Student: How does a nanobody grip a surface where hydrophobic side chains lie among charges of both signs? The target is a TraR/DksA family transcriptional regulator from Gammaproteobacteria.

Its sequence is: MVDRLDKLLTLKEELSARIAKINTELHNRRTSGKFSEQVVDRQNDDVLLNLKSEAEQELEQINHALTKIENSVYGICEKCHGKISSERLDAIPFAANCRNCFE

The starting nanobody is: QVQLQESGGGLVQAGGSLRLSCAASGRTISTYTMAWFRQTPGKEREFVAAITPALDGTLYADSVKGRLTISRGNAKNTVSLQMNVLKPDDTAVYYCAALPPSPSLGEDYWGQGTQVTVSS

Predicted complex (target, then binder):
Amino acid sequence: MVDRLDKLLTLKEELSARIAKINTELHNRRTSGKFSEQVVDRQNDDVLLNLKSEAEQELEQINHALTKIENSVYGICEKCHGKISSERLDAIPFAANCRNCFE
Amino acid sequence: QVQLQESGGGLVQAGGSLRLSCAASGRTISTYTMAWFRQTPGKEREFVAAITPALDGTLYADSVKGRLTISRGNAKNTVSLQMNVLKPDDTAVYYCAALPPSPSLGEDYWGQGTQVTVSS
């Protein structure tokens, strides 16, 4: 139980740091002056923007799980209100649904 | 359908190292959390390590933290578990798992397992 909070905070810190690095890399690429570099940078920018978007979505799920801890509802499936398995929460501590529920 | 194949298990002396690998086929697993679990006969399957799909965030069971390292390959179709300073208590069958973040995104997939045996 206590280690789930620590795991979530660790993931949050790692994700936030990596998002910041992506933002820095995007900024550095936009300061290039050459057209050929800008074309390659635009293709790489799309990849980085997609990675950032995926990371931000995961970060939102982590923050939601942290809010559930604060509200004493952590580990409760948001669809069926049943218990999410310990095995699933070990691997995916920010899981909001049990494996038997559909979205 | 995803199929997972573990490799790299075997017999090793205490204090030694092994590198387990898990290869996925059938479809990409880039959106899945990849995890390692282990099991000894007569005990429940135990979580070992996981790596999240977004920017490879990592999680470890307390019993292995600092000794085991999970990583994902460049193409995201493989995941590895570097196992250092192995102990007899690490003896188990190690399973690779691919777990979608939501059940609506797909099924859980499990490999066949690879035996790790640590002798004193």

Tutor: It has to cover the greasy patches while leaving nearby charges with a partner or with water. All effects on binding here are estimated from computed structures, and none has been tested by experiment. Positions are counted along each chain, without an antibody numbering scheme.

Student: What does P53L do in the binder's CDR2 loop?

Tutor: It is predicted to weaken binding. Proline only grazes target E58, and the leucine variant has no reliable bound model. With so little contact to lose, the cost may come from removing the ring that restrains the loop's backbone.

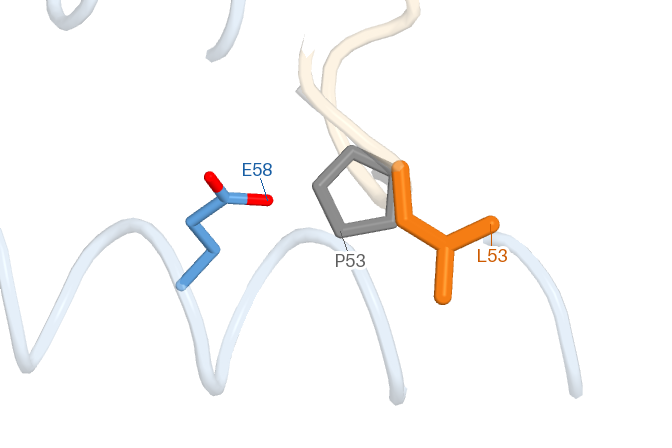
P53L is shown near target E58, with the old side chain gray, the new one orange and the target blue. Only one of the repeated predictions is pictured each time, with dashes for its possible hydrogen bonds; a bond that most other predictions lack is treated as absent in the text.

Student: And L59A, also in CDR2?

Tutor: That variant scores far below the starting design. The leucine rests against target K7, L11 and P93, linking segments that are distant in sequence. No dependable complex emerges with alanine, whose methyl group is probably too short to fill that space.

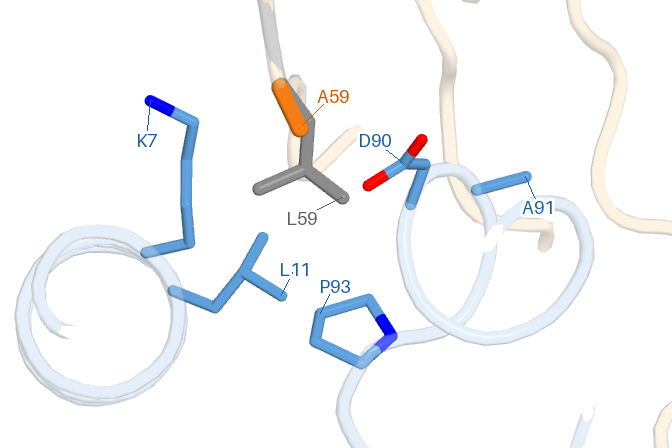
L59A is overlaid on the earlier pose, beside target K7, L11 and P93.

Student: How about leucine for a CDR2 aspartate, D56L?

Tutor: It is predicted to be very damaging. The aspartate just brushes target R18, and the variant's placement is uncertain. Perhaps the negative charge suits the nearby arginine, or aspartate supports a turn that leucine adopts poorly.

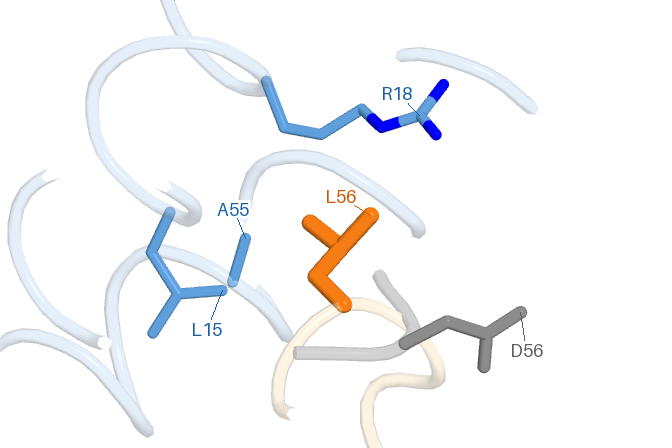
D56L appears with target L15, R18 and A55.

Student: What happens with D108S in CDR3?

Tutor: The variant is predicted to bind much worse. The aspartate forms salt bridges with target R88 and R99 and also lies against R99. Serine gives no trustworthy pose, plausibly because a neutral hydroxyl cannot balance this basic patch.

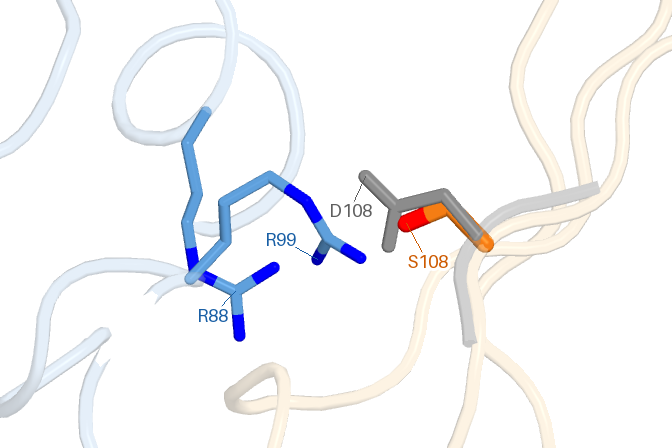
D108S is superimposed on the earlier pose, next to target R88 and R99.

Student: Suppose A54W in CDR2 comes with P101Y, S102W and S104R in CDR3?

Tutor: Together they come out far behind in the prediction. Binder A54 sits against target A55 and E58, with a backbone hydrogen bond to E58. Binder P101 makes a backbone hydrogen bond to target R88, while the serines hardly reach the target. All the replacements are larger, so crowding is possible, but there is no credible complex to inspect and no single substitution can be blamed.

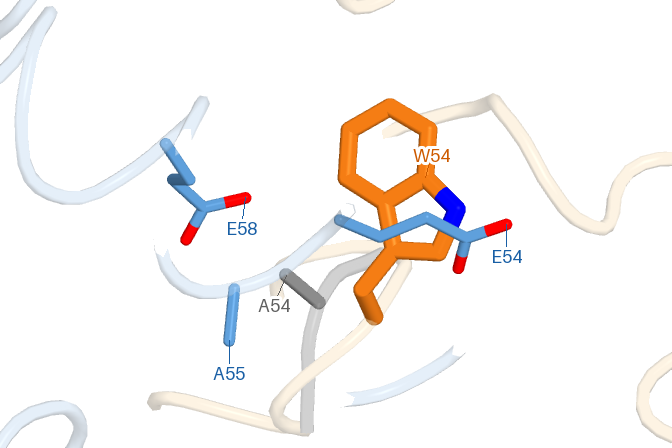
A54W is laid onto the earlier pose, near target E54, A55 and E58.

Student: What about T31G in CDR1?

Tutor: It is predicted to be advantageous, and this variant becomes the working design. Neither threonine nor glycine touches the target consistently, and elsewhere binder D108 loses its salt bridge to target R88. The contacts do not explain the gain, though glycine might let CDR1 settle into an easier shape.

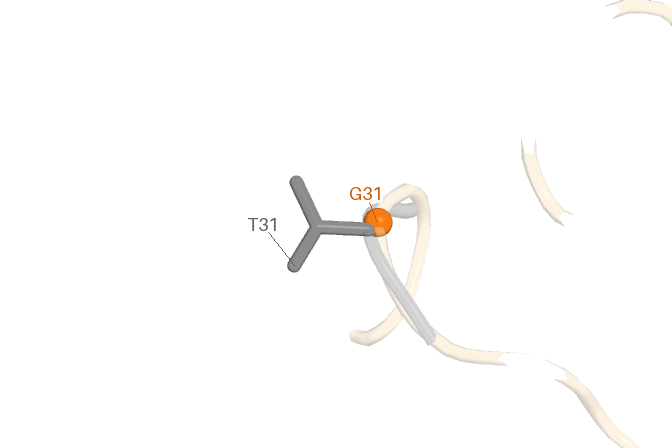
T31G is shown with no target residue close enough to draw.

Student: Does L55Y in CDR2 change anything?

Tutor: It scores about level with the working design, so leucine stays. Leucine meets target L15, R18, I22 and A55 and makes a backbone hydrogen bond to R18. Tyrosine keeps only the packing against L15 and R18, while binder P103 gains contact with target N97. The position seems more forgiving than its contacts suggest.

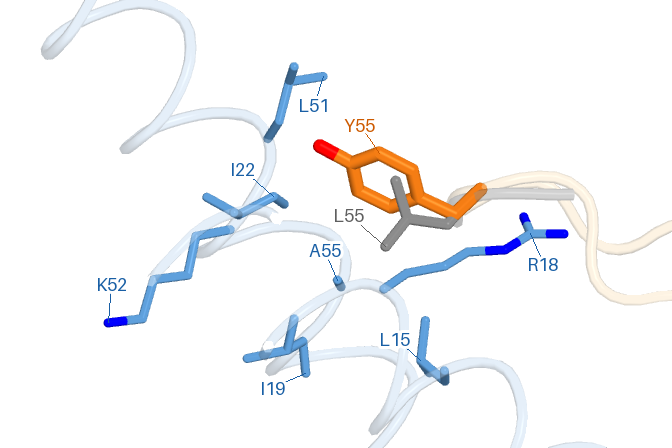
L55Y is drawn among target residues including L15, R18, I22 and A55.

Student: And exchanging isomers in CDR3, with L99I?

Tutor: That is predicted to weaken binding greatly. The leucine only skims target A91 and I92, and the isoleucine variant cannot be placed with confidence. Branching next to the backbone may disturb the base of CDR3, even though the side chain's size is unchanged.

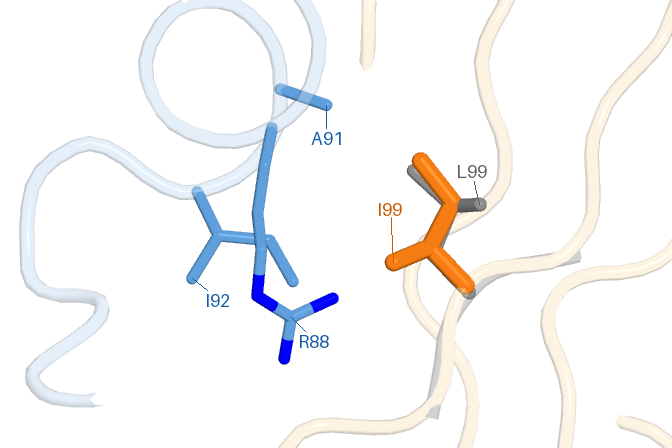
L99I is shown with target R88, A91 and I92.

Student: How does S104M fare, further along CDR3?

Tutor: It is predicted to be tolerated, without a clear gain, and is not kept. Both side chains merely graze target F102. Binder F37 gains contact with target A91, binder D108 regains its salt bridge to target R88, and binder P103 trades target R99 for N97, all to little net effect.

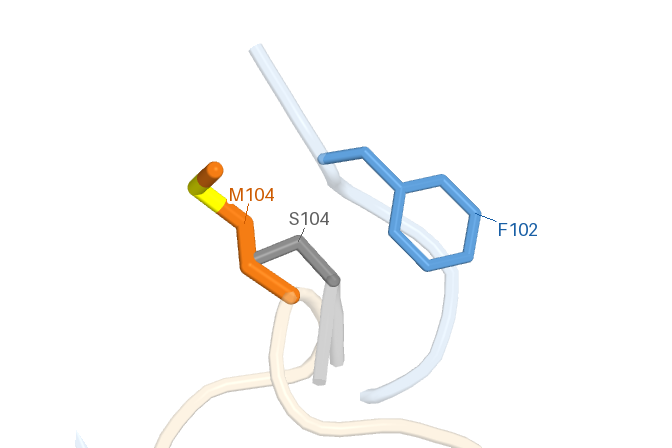
S104M appears beside target F102.

Student: What if CDR2 takes a proline, L59P?

Tutor: The variant scores far below the working design. Leucine's contacts with target K7, L11 and P93 are again at stake, and no reliable pose results. Proline may distort the backbone, but its shortness, shared with alanine, could account for both outcomes.

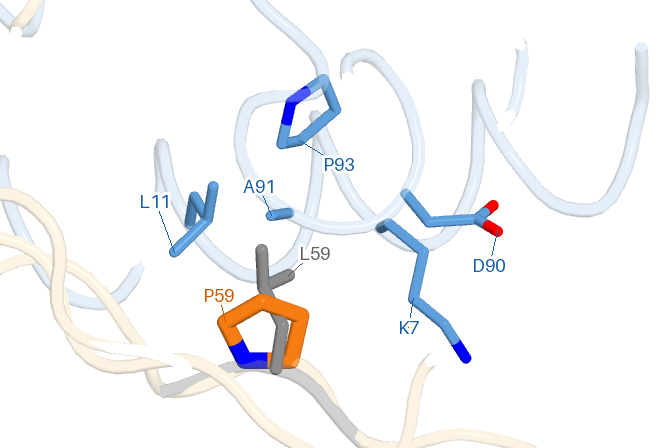
L59P is overlaid on the earlier pose, with target K7, L11 and P93.

Student: What does a neutral amide do, in D56Q?

Tutor: It is predicted to bind far worse. In the working design, binder D56 makes a backbone hydrogen bond to target R18, which glutamine scarcely touches. Binder L55 also loses its packing and hydrogen bond with that arginine, and binder T52 loses target L11. The salt bridge from binder D108 to target R88 returns, but apparently cannot offset a loosened CDR2.

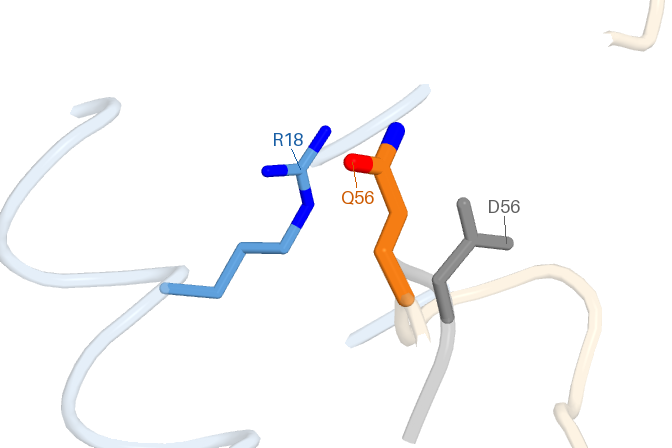
D56Q is drawn next to target R18.

Student: And a shorter polar side chain, D56T?

Tutor: This too is predicted to be very damaging. No convincing complex shows whether the backbone hydrogen bond to target R18 survives. Leucine, glutamine and threonine all remove the charge, and all tend to suit certain tight turns less well than aspartate, so either effect could contribute.

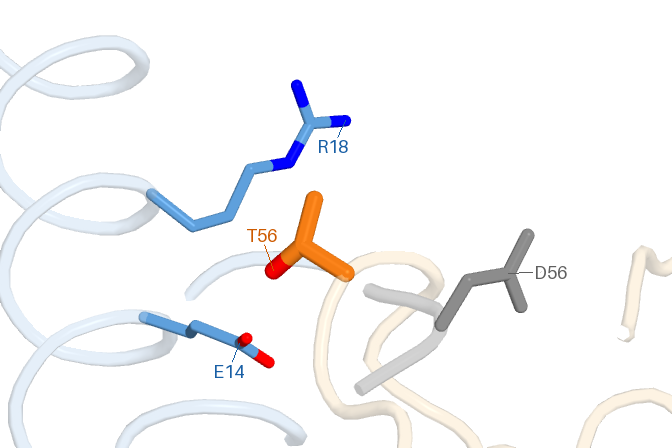
D56T is shown with target E14 and R18.

Student: How about an aromatic ring in CDR2, P53F?

Tutor: It comes out behind in the prediction. Phenylalanine packs against target E54, where proline only brushes E58, but binder T52 loses target L11 and binder D56 loses its hydrogen bond to target R18. As with leucine here, replacing proline probably costs the loop some of its shape.

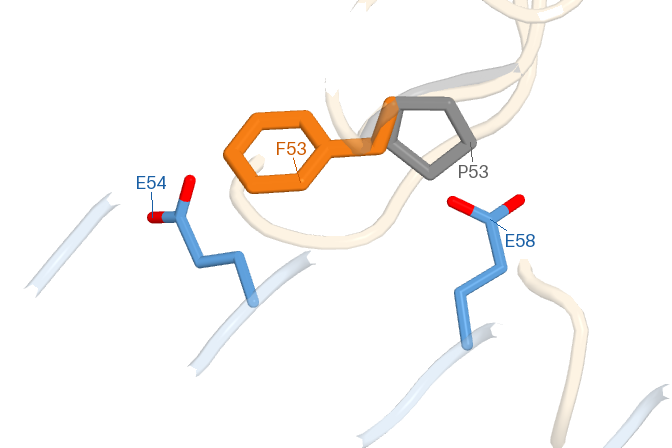
P53F appears near target E54 and E58.

Student: What follows from A50V, at the start of CDR2?

Tutor: Binding is predicted to weaken sharply. The alanine lies directly against target A91, which binder F47 also contacts. The valine variant has no well-defined placement, and a likely reason is that this spot has no room for extra methyl groups.

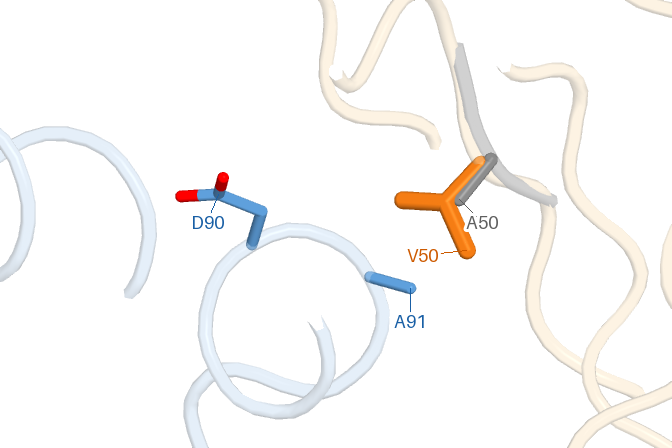
A50V is superimposed on the earlier pose, beside target D90 and A91.

Student: Suppose L55G and G57S in CDR2 are combined with S104P and E107P in CDR3?

Tutor: The combination scores far below the working design. It removes the leucine side chain that covers target L15, R18, I22 and A55. Binder G57 and S104 touch the target only lightly, and binder E107 has no lasting contact. Lost packing or constraints from the new prolines could matter, but the bound geometry is uncertain and the effects cannot be separated.

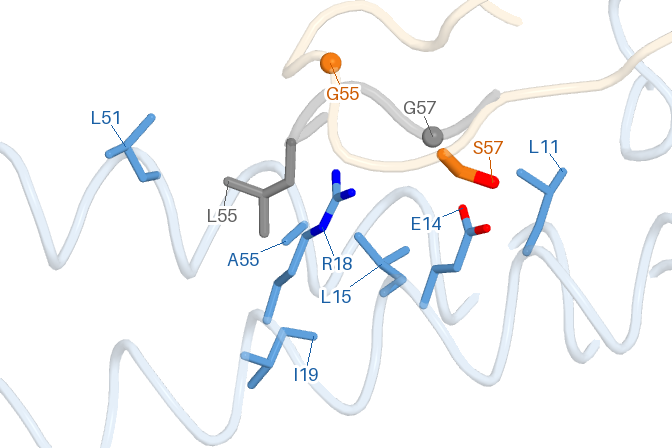
L55G and G57S are laid onto the earlier pose, near target L11, E14, L15 and R18.

Student: What about S104Q in CDR3?

Tutor: It is predicted to be tolerated, with essentially no change, so serine remains. A glancing contact with target F102 gives way to an equally faint one with target E103. Together with methionine, this suggests a peripheral position with room for longer, flexible side chains.

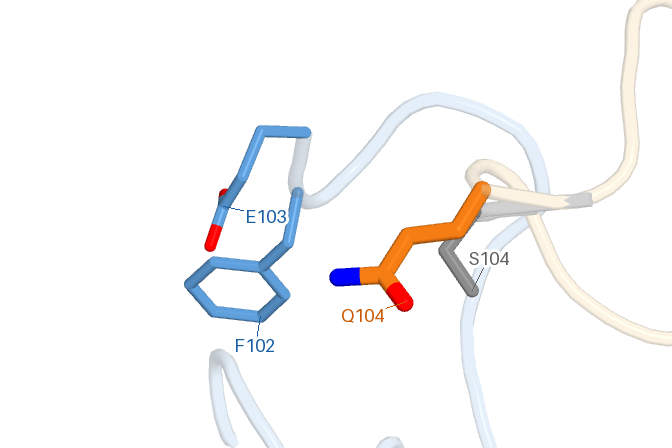
S104Q is drawn with target F102 and E103.

Student: And I29L in CDR1, D56G and G57P in CDR2, and P100A in CDR3, all at once?

Tutor: This variant is predicted to bind better and becomes the working design. Binder P57 packs against target L15 and R18, where glycine made only faint contacts, and binder G56 keeps the backbone hydrogen bond to R18. Binder A100 makes a backbone hydrogen bond to target R88, which the proline was only grazing. Position 29 has no steady contact either way. Elsewhere, binder L55 gains target L51, while binder T52 and P103 lose target L11 and R99, respectively.

No one substitution can take the credit. Still, a charge at binder position 56 is dispensable in this setting, which supports the idea that the turn's shape matters there.

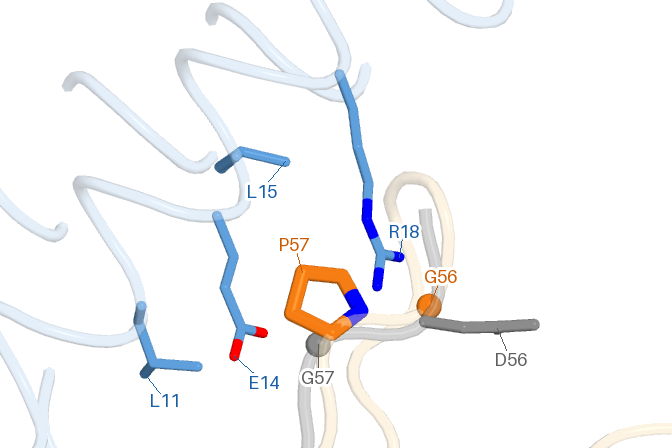
G57P and D56G are shown with target L11, E14, L15 and R18.

Student: How does L55H do in that CDR2 loop?

Tutor: It comes out about even in the prediction and is not carried forward. Histidine only skims target R18 and L51, giving up leucine's broad packing and backbone hydrogen bond. Binder A54 also loses its packing against target A55 and E58, while binder P57 gains target L11. The contacts do not explain why this costs so little.

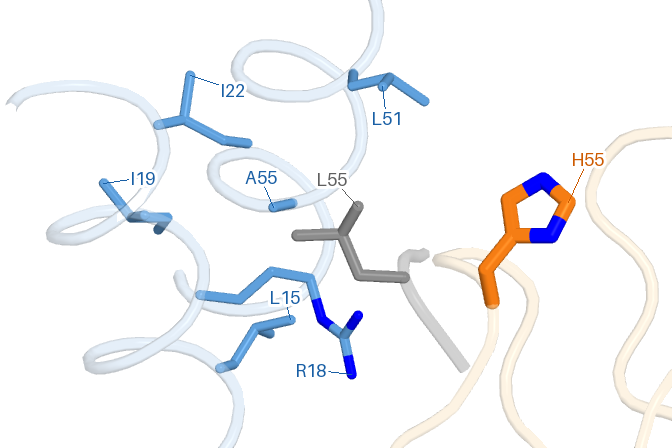
L55H appears among target L15, R18, I22, L51 and A55.

Student: What does an acidic side chain do in CDR3, with S102E?

Tutor: It is predicted to strengthen binding, and it is kept. Serine has no steady contact, whereas glutamate hydrogen-bonds to target N97, presumably because it is long enough to reach the amide. New packing also appears between binder F37 and target A91, binder P53 and target E58, and binder P101 and target F94, so the benefit may be spread across the interface.

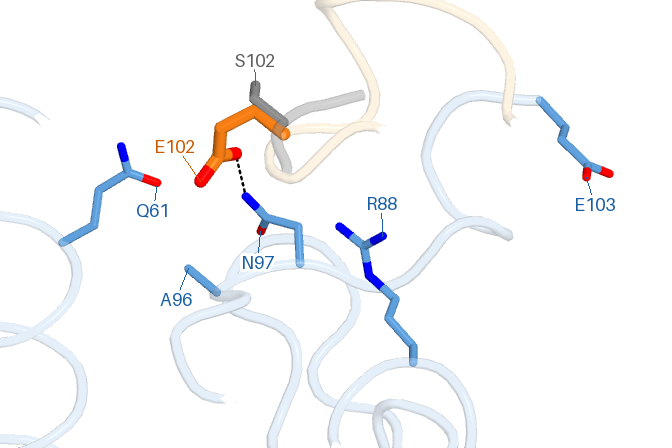
S102E is drawn with target residues including R88, A96 and N97.

Student: Which design is best overall?

Tutor: The one carrying I29L, T31G, D56G, G57P, P100A and S102E. It is predicted to bind far better than the start, and its interface is modeled with confidence.

Its sequence is: QVQLQESGGGLVQAGGSLRLSCAASGRTLSGYTMAWFRQTPGKEREFVAAITPALGPTLYADSVKGRLTISRGNAKNTVSLQMNVLKPDDTAVYYCAALAPEPSLGEDYWGQGTQVTVSS

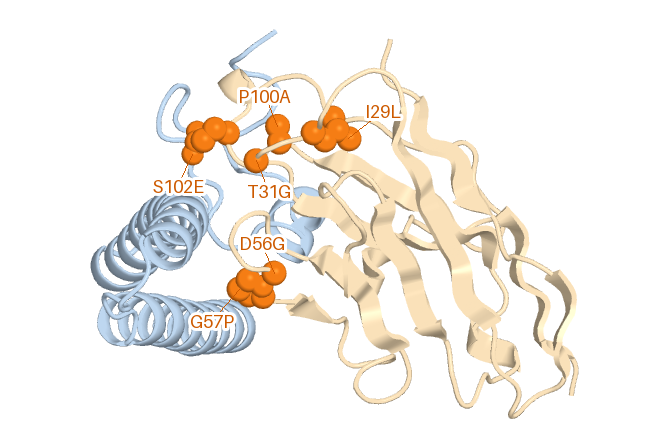
The whole final complex shows the target in pale blue and the binder in pale orange, with side chains that differ from the start as orange spheres.

Student: So what does this target want from a binder?

Tutor: The predictions favor a closely fitted CDR2. That means leucine at binder position 59 against target K7, L11 and P93, a small alanine at binder position 50 against target A91, and proline at binder position 53. They also favor a turn that hydrogen-bonds through its backbone to target R18, as the binder's G56 and P57 pair does.

In CDR3, they favor acidic side chains, with binder D108 pairing with target R99 and binder E102 reaching target N97. In the modeled framework, binder F37, F47 and W110 cover target E87, D90 and A91, and binder R45 pairs with E87, although no variant probes these residues.

There is predicted latitude at binder position 55 for tyrosine or histidine, and at 104 for methionine or glutamine. The predictions argue against shortening binder L59, enlarging A50, branching L99 near the backbone, removing the charge of D108, replacing P53 with a large hydrophobic residue, or putting leucine, glutamine or threonine at 56.